Nanobody variants against a Bacillus short-chain dehydrogenase/reductase

The target is a Bacillus oxidoreductase of the short-chain dehydrogenase/reductase family, possibly just one domain of it.

Target sequence: MNKLKGKIALVTGASRGIGRSIALHLAQAGALVVVHYSKRKEEAESVVDQIKQDGGSAFAISADLSTFNGINKLYAMMVNLFKNI

Starting nanobody, numbered sequentially along the chain: QVQLVESGGGSVQAGGSLRLSCAASGKTYSIDAYGWFRQAPGKEREGVAALNTPIGKTYYADSVKGRFTVSLDNAKNTVYLQMNSLKPEDTALYYCAASTRFSFIPLRPEEYNYWGQGTQVTVSA

Predicted structure:
């Protein structure tokens, strides 16, 4: 059931653990999932690949949320995403 | 891990139309963007049209906007460039490209890591 069709979900820390599981489930529900990670690029890309293999939509964004510049990077990318939809 | 093969190039008189095709194979599910680029002799390669697959947004260079249309057939993993109202200045070698990374600026060739061999388009006056 595509309960989240047409919705966008940002999942912070989504490269492993709880975040990964949330990202996979939201994509299964039909959302476009933004997979955020800080350092685990390959794991984040694996999550995106799994979502795409399952017929969903996702892409990864890196940001270091421990810094002001990293938080602003994520914010700017999300604003840009909403402007381009 | 991704291969791209262009087809559909040829010669046409100004005002004519051509449709280019680019068949993708390999790990096509990993592709976040398809782009069409062109290079005329003595000029730099320039972005013509692109498609961002996760959001379905298309992008066009100002010089082709309204005349060219990029599209994707997911079932065939084939991206097309429909070129209408062709002009002699559209003459170039046209390349298909793919990226496995999302980009908000997908008309820049630096964003692409897979490239086809190119197909020639010649538009005579």
């Amino acid at each position: 059931m595509n309960k989240l069709k047409g919705k966008i979900a940002l999942v912070t820390g989504a490269s492993r653990g709880i975040g990964r599981s949330i990202a996979l489930h939201l994509a299964q529900a039909g959302a476009l999932v933004v997979v955020h990670y800080s350092k685990r690029k390959e794991e984040a890309e694996s999550v995106v690949d799994q979502i795409k293999q399952d017929g969903g939509s996702a892409f990864a964004i890196s940001a270091d949320l421990s810094t002001f510049n990293g938080i602003n990077k994520l914010y700017a990318m999300m604003v840009n995403l909403f402007k381009n939809i | 891990q991704v291969q791209l093969v262009e087809s559909g190039g040829g010669s046409v008189q100004a005002g004519g139309s051509l449709r280019l095709s680019c068949a993708a194979s390999g790990k096509t599910y990993s592709i976040d963007a398809y782009g069409w680029f062109r290079q005329a002799p003595g000029k730099e390669r320039e972005g013509v049209a692109a498609l961002n697959t996760p959001i379905g947004k298309t992008y066009y260079a100002d010089s082709v906007k309204g005349r060219f249309t990029v599209s994707l057939d997911n079932a065939k993993n084939t991206v097309y460039l429909q070129m209408n109202s062709l002009k002699p200045e559209d003459t170039a070698l046209y390349y298909c490209a793919a990226s496995t990374r999302f980009s908000f600026i997908p008309l820049r060739p630096e964003e692409y890591n897979y490239w086809g061999q190119g197909t020639q388009v010649t538009v005579s006056a």

Every structure and outcome here came from computer prediction rather than laboratory measurement.

The first variant combined Y29N, Y59F and F104R. The binder's Tyr29 lay against target Asp49, Lys52 and Gln53, its Tyr59 grazed Asn84, and its Phe104 rested on Asn80 and Leu81. The set was predicted to be strongly deleterious, and the start remained the working design. No reliable pose emerged, perhaps because polar side chains replaced two packing rings.

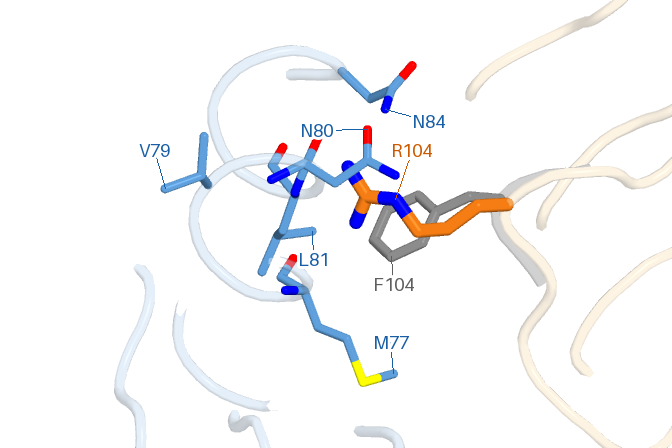
F104R overlaid on the earlier pose near target Asn80 and Leu81, with the old side chain gray, the new one orange and target residues blue. Here and below, any dashes link polar atoms that lie close in one sampled model; a bond that most other predictions lack is treated as absent in the text.

Next came S30Y and P54V. Binder Ser30 had a backbone hydrogen bond to target Lys52, and Pro54 touched target Phe59. This variant ranked higher and became the working design. Tyr30 kept that bond, packed against Asp49 and hydrogen-bonded to Gln53, while Val54 met target Leu32 instead. A potentially repulsive approach of binder Arg101 to target Lys41 also disappeared. Any of these could have helped.

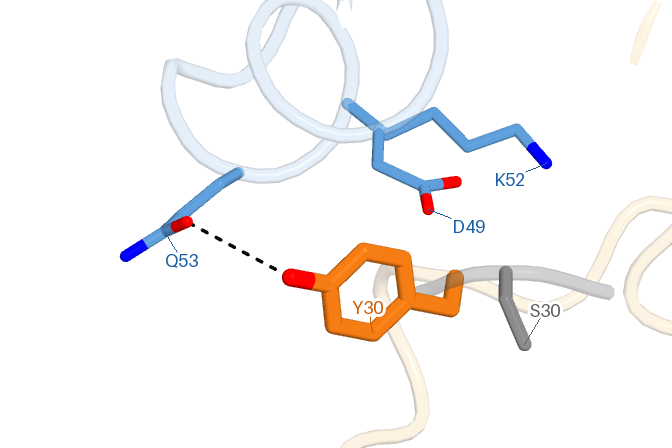
S30Y beside target Asp49, Lys52 and Gln53.

D32R, I55R and F102L altered the binder's Asp32 salt bridge with target Lys52, its Ile55 contact with Ile85, and its Phe102 contact with Phe59. The combination was computed to be highly unfavorable. The complex could not be placed confidently, and putting a positive charge opposite Lys52 was one plausible cause.

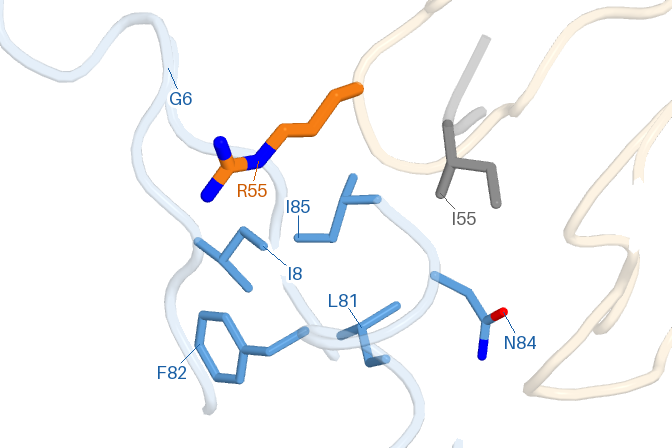
I55R near target Leu81, Asn84 and Ile85.

Y30S, Y34F and K57R followed. Binder Tyr30 touched target Asp49, Lys52 and Gln53, Tyr34 had no stable partner, and Lys57 lay along Asn84, bonding to its backbone. These swaps were expected to enhance affinity and were carried forward. Ser30 kept the Lys52 bond, Phe34 made no lasting contact, and Arg57 packed and hydrogen-bonded with Asn84. Arginine's broad guanidinium group may have suited that polar spot, and Tyr30's extra contacts appeared dispensable.

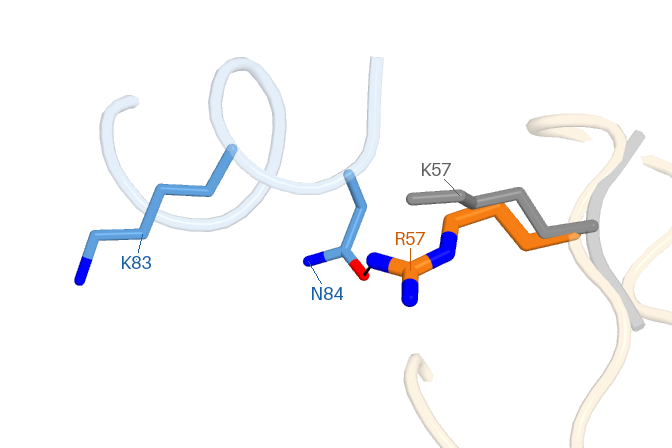
K57R beside target Lys83 and Asn84.

Y59V and F102M replaced the binder rings that brushed target Asn84 and leaned on target Phe59, respectively. The pair ranked far lower. Val59 lost touch with the target, while Met102 still reached Phe59. A flexible methionine may have been a poor substitute for ring-on-ring packing, though the swaps were not separated.

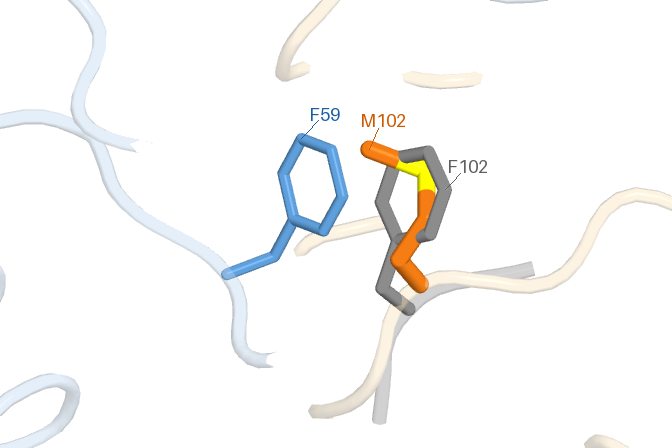
F102M against target Phe59.

Another variant carried F34Y, I55Y and P106V. Of the old binder residues, only Ile55 had a steady partner, now target Asn84. Predicted to be beneficial, this became the working design. Tyr55 spread across Leu81, Asn84 and Ile85, binder Arg57 gained a hydrogen bond to the Lys83 backbone, and binder Tyr59 gained one to Asn84. Tyr34 and Val106 made no stable contact, so the larger ring covering a partly hydrophobic patch was the likeliest explanation, though unproven.

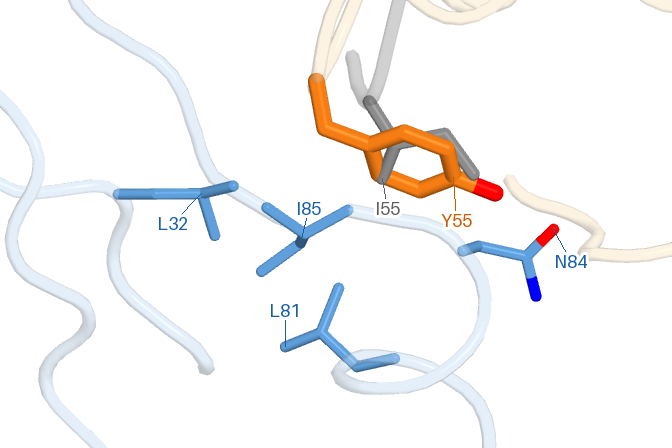
I55Y among target Leu32, Leu81, Asn84 and Ile85.

Y55K and F104N changed that same Tyr55 and the binder's Phe104, which by now covered target Met77, Asn80, Leu81 and Asn84. A sharp reduction in affinity was predicted. The pose shifted, with Lys55 holding only Ile85 and Asn104 only Asn80. Binder Phe102 picked up Leu81, but Val54 left Leu32, and Arg57's packing and Tyr59's bond with Asn84 were lost. Polar replacements probably covered the hydrophobic surface poorly.

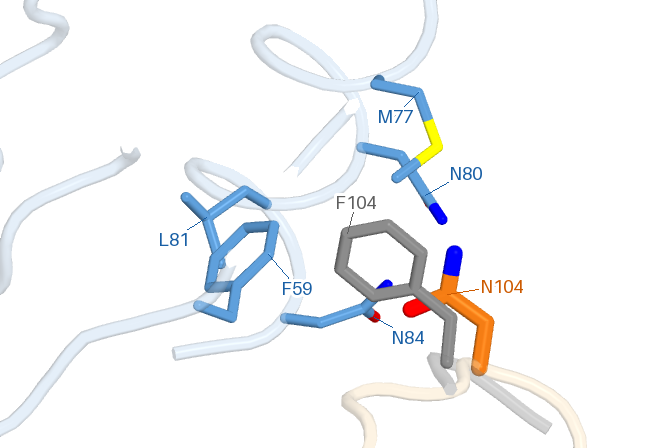
F104N near target Met77, Asn80, Leu81 and Asn84.

With Y29V and D32M, the swaps fell on binder Tyr29, packed against target Lys52 and Gln53, and Asp32, paired with Lys52. They were predicted to be very harmful. No dependable pose remained, plausibly because Lys52 lost its neighboring ring and its counter-charge together.

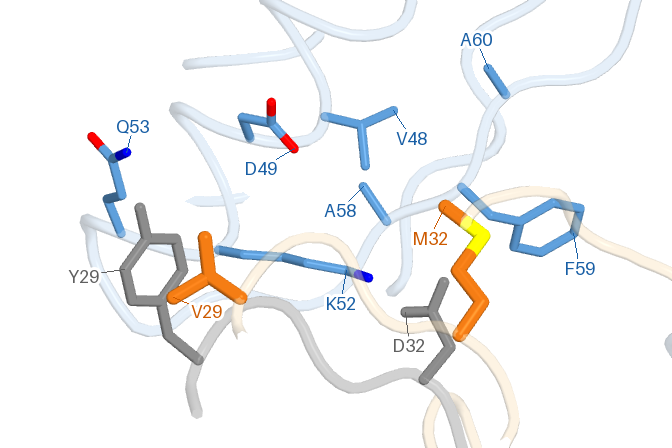
Y29V and D32M near target Asp49, Lys52 and Gln53.

Y29T, Y59P and F102K took away binder aromatics that met target Lys52 and Gln53, Asn84, and Phe59, respectively. The variant ranked much lower and gave no trustworthy pose. Lysine would be an awkward partner for a phenyl ring in a nonpolar contact, and proline could have distorted the binder's backbone.

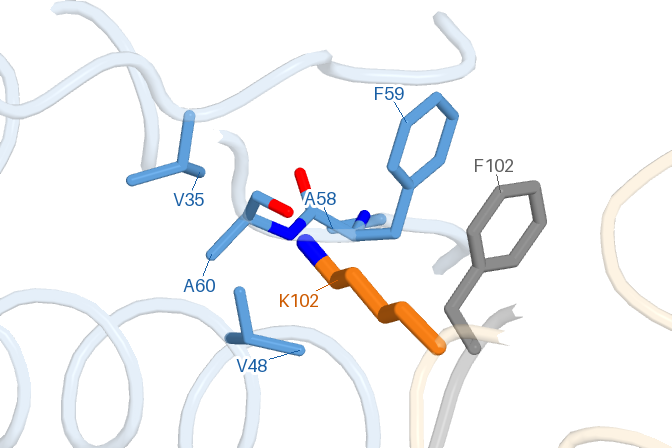
F102K overlaid on the earlier pose near target Ala58, Phe59 and Ala60.

Y29F, Y55I and I105K came next. Binder Tyr29 sat on target Lys52 and Gln53, Tyr55 covered Leu81, Asn84 and Ile85, and Ile105 had no steady contact. The result was computed to be strongly unfavorable. Phe29 retained only Gln53, and Ile55 only Ile85. Binder Arg57 gained a bond to Asn84 but lost the Lys83 backbone, and Tyr59's Asn84 bond broke, suggesting that Tyr55 had helped position its neighbors.

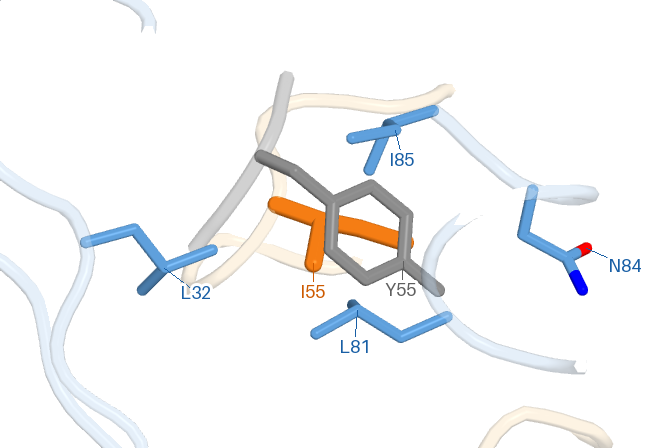
Y55I near target Leu81, Asn84 and Ile85.

Y29W and Y55W enlarged those same two binder tyrosines, while S30G trimmed the serine bonded through the backbone to target Lys52. Together they were expected to reduce affinity greatly. Trp29 reached Asp49 as well as Lys52 and Gln53, Trp55 kept the tyrosine's partners, and Gly30 only skimmed Lys52. The lost hydrogen bond or a more flexible loop might have been responsible, since the packing offered no explanation.

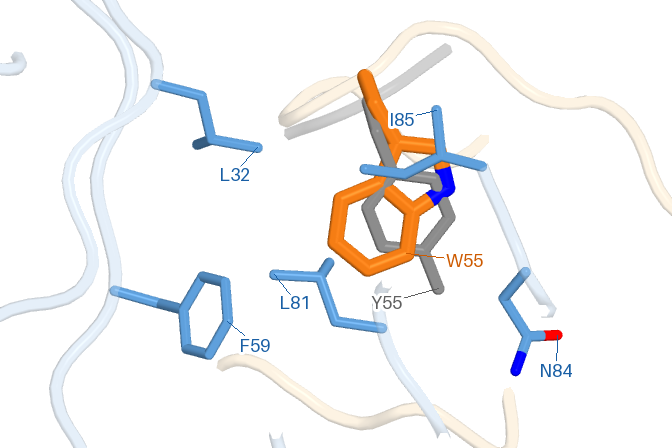
Y55W among target Leu81, Asn84 and Ile85.

Y29P, D32L and T100L all changed binder residues around target Lys52: the packing tyrosine, the salt-bridging aspartate and a threonine that just reached it. The prediction was severely deleterious, with no credible pose. Nonpolar replacements would have left the lysine's charge without its partner.

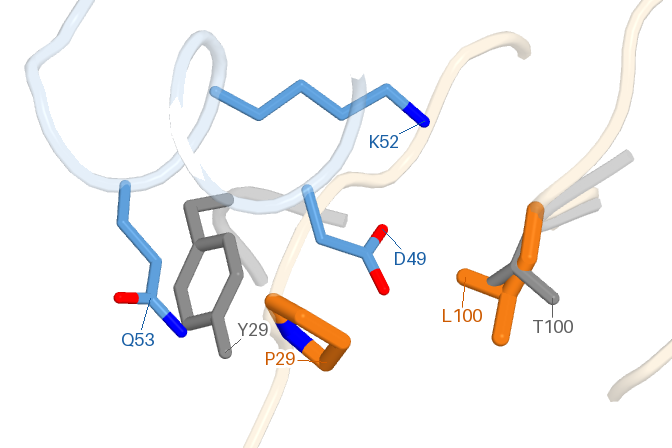
Y29P and T100L overlaid on the earlier pose near target Asp49, Lys52 and Gln53.

In S30E, Y55N and Y59T, the old binder residues supplied the backbone bond to target Lys52, the cover over Leu81, Asn84 and Ile85, and a bond to Asn84. This set ranked far below the working design. Its placement was uncertain, possibly because the shorter asparagine and threonine could not reach across the Asn84 region.

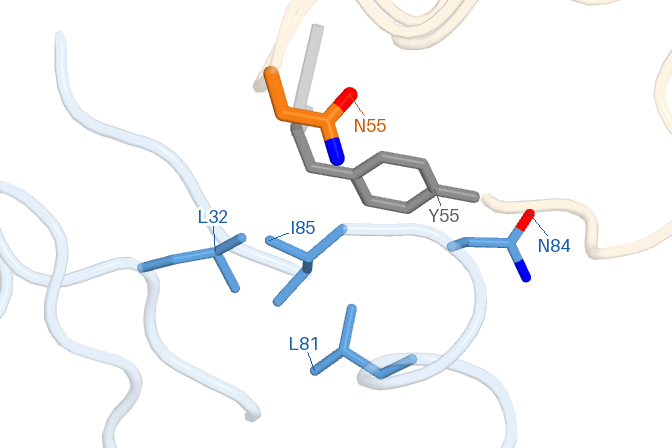
Y55N overlaid on the earlier pose near target Leu81, Asn84 and Ile85.

V54I and F104I involved binder Val54, on target Leu32, and Phe104, on Met77, Asn80, Leu81 and Asn84. They were predicted to be markedly harmful. Ile54 kept Leu32 and added target Phe59, but Ile104 reached only Asn80. Hydrophobicity alone seemed insufficient at 104 without the ring's breadth.

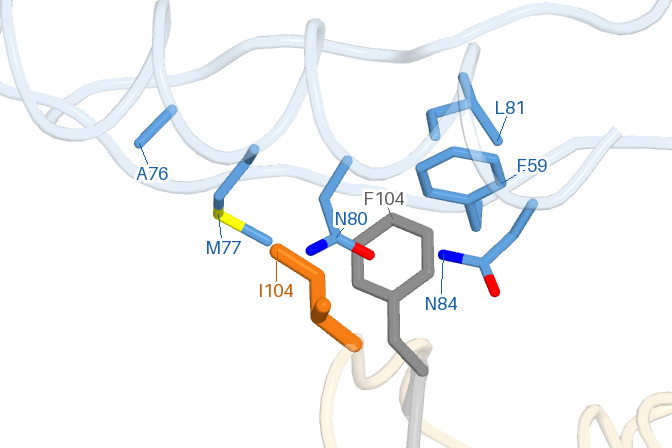
F104I near target Met77, Asn80, Leu81 and Asn84.

S30Q, R57H and Y59H changed the binder's hydrogen-bonding residues: Ser30 to target Lys52, Arg57 to the Lys83 and Asn84 backbone, and Tyr59 to Asn84. Predicted affinity fell steeply. Gln30 preserved its bond, and His57 held Asn84 and touched Ile85 but missed Lys83, while His59 made no lasting contact. Histidine was probably too short for either role.

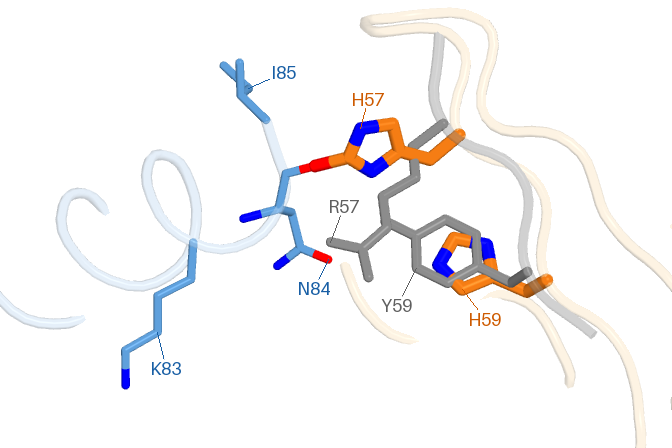
R57H and Y59H near target Lys83, Asn84 and Ile85.

Y29L, S30R and Y59Q again altered binder Tyr29 and Ser30, both at target Lys52, and Tyr59, at Asn84. The outcome was computed to be very unfavorable. No convincing pose was found, and the missing rings or a new positive charge near Lys52 could each have contributed.

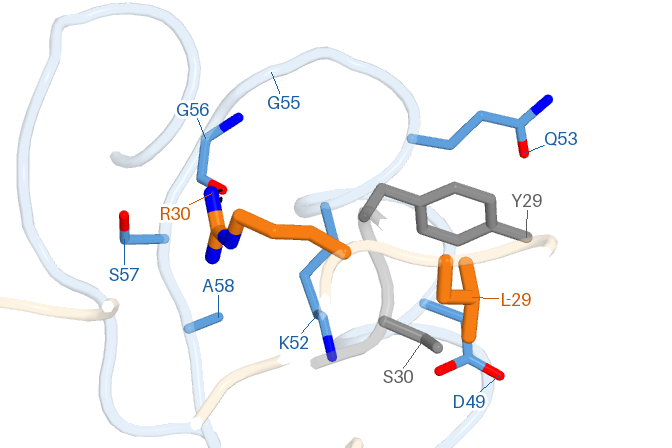
S30R and Y29L near target Asp49, Lys52 and Gln53.

Y29S was then joined by I31V and N52L. Binder Tyr29 packed with target Lys52 and Gln53, whereas the binder's Ile31 and Asn52 had no steady partners. The variant ranked much lower and lacked a reliable pose. Losing the ring was the obvious suspect, although the other swaps could have changed the loops' shapes.

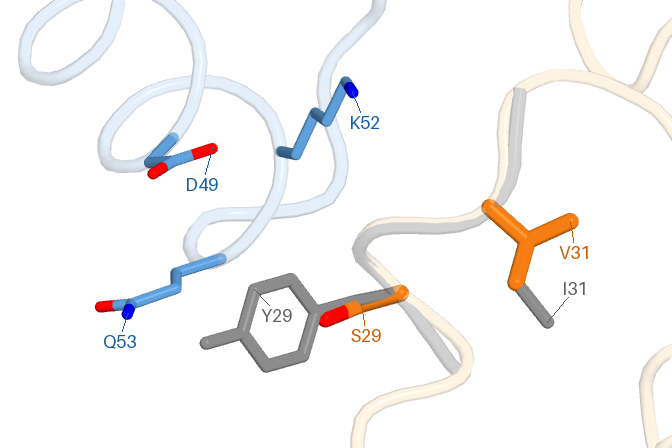
Y29S and I31V overlaid on the earlier pose near target Asp49, Lys52 and Gln53.

V54I, Y55I and T100Q changed the binder residues touching target Leu32, covering Leu81, Asn84 and Ile85, and grazing Lys52, respectively. This was predicted to be deleterious, though less severely. Ile54 and Gln100 behaved like their predecessors, but Ile55 lost Leu81. As in the earlier Y55I variant, binder Arg57 lost its Lys83 bond and Tyr59 its Asn84 bond, again suggesting a supporting role for Tyr55.

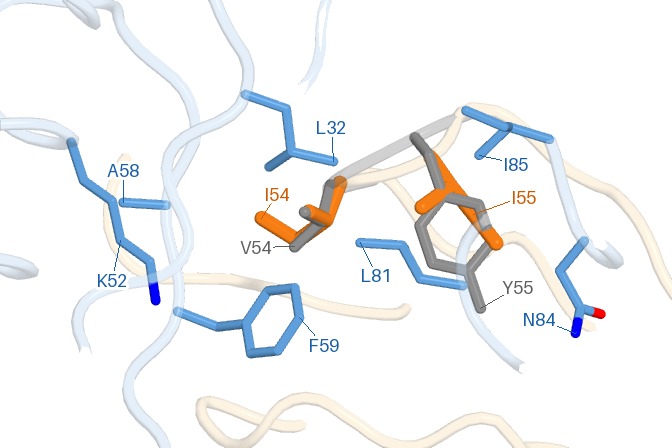
Y55I and V54I near target Leu32, Leu81, Asn84 and Ile85.

R57K and F104Y were conservative swaps of binder Arg57, bonded to the backbone of target Lys83 and Asn84, and Phe104, spanning Met77, Asn80, Leu81 and Asn84. The pair ranked far lower. Lys57 kept only a hydrogen bond to Asn84, while Tyr104 retained the packing and added bonds to the Met77 and Leu81 backbone. Arginine's lost contacts or the cost of burying a hydroxyl may have outweighed those additions.

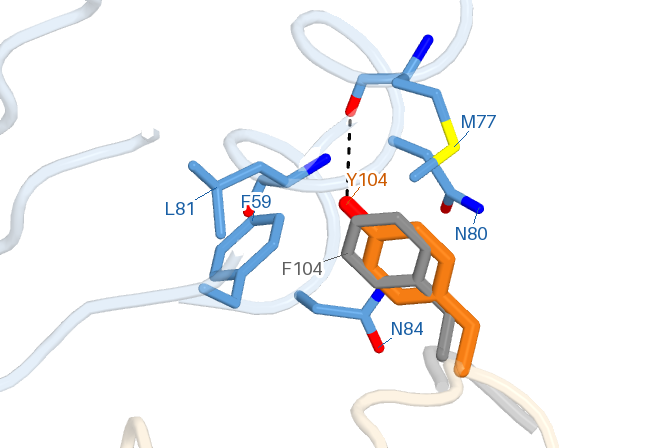
F104Y against target Met77, Asn80, Leu81 and Asn84.

The best design overall was therefore the one formed by F34Y, I55Y and P106V. Its net differences from the start were P54V, I55Y, K57R and P106V, and it ranked far higher than the start, with a moderately confident predicted interface.

Final sequence: QVQLVESGGGSVQAGGSLRLSCAASGKTYSIDAYGWFRQAPGKEREGVAALNTVYGRTYYADSVKGRFTVSLDNAKNTVYLQMNSLKPEDTALYYCAASTRFSFIVLRPEEYNYWGQGTQVTVSA

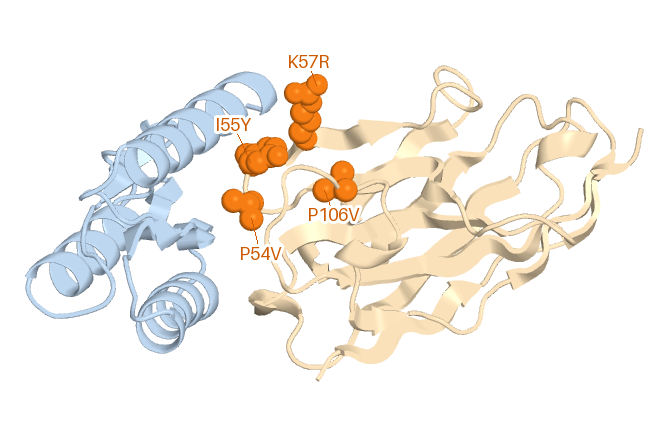
The whole final complex, with the target pale blue, the binder pale orange and side chains differing from the start as orange spheres.

For this target, the predictions favored broad aromatic cover around Leu81, supplied by the binder's Phe104 and Tyr55, with Arg57 and Tyr59 hydrogen-bonding to the target's Lys83 and Asn84 region. They also favored binder Phe102 against target Phe59 and a compact Val54 against target Leu32. Around target Lys52, the preferred binder residues were Tyr29 for packing, Ser30 for the backbone bond and an acidic Asp32 for the salt bridge.

The predictions argued against removing that acid or the ring at 29, since every such variant lost its pose, and against smaller or charged replacements at 55, 102 and 104. Even similar aromatics and added contacts did not guarantee a higher rank. Because swaps always came in groups, these preferences remained inferences from recurring patterns.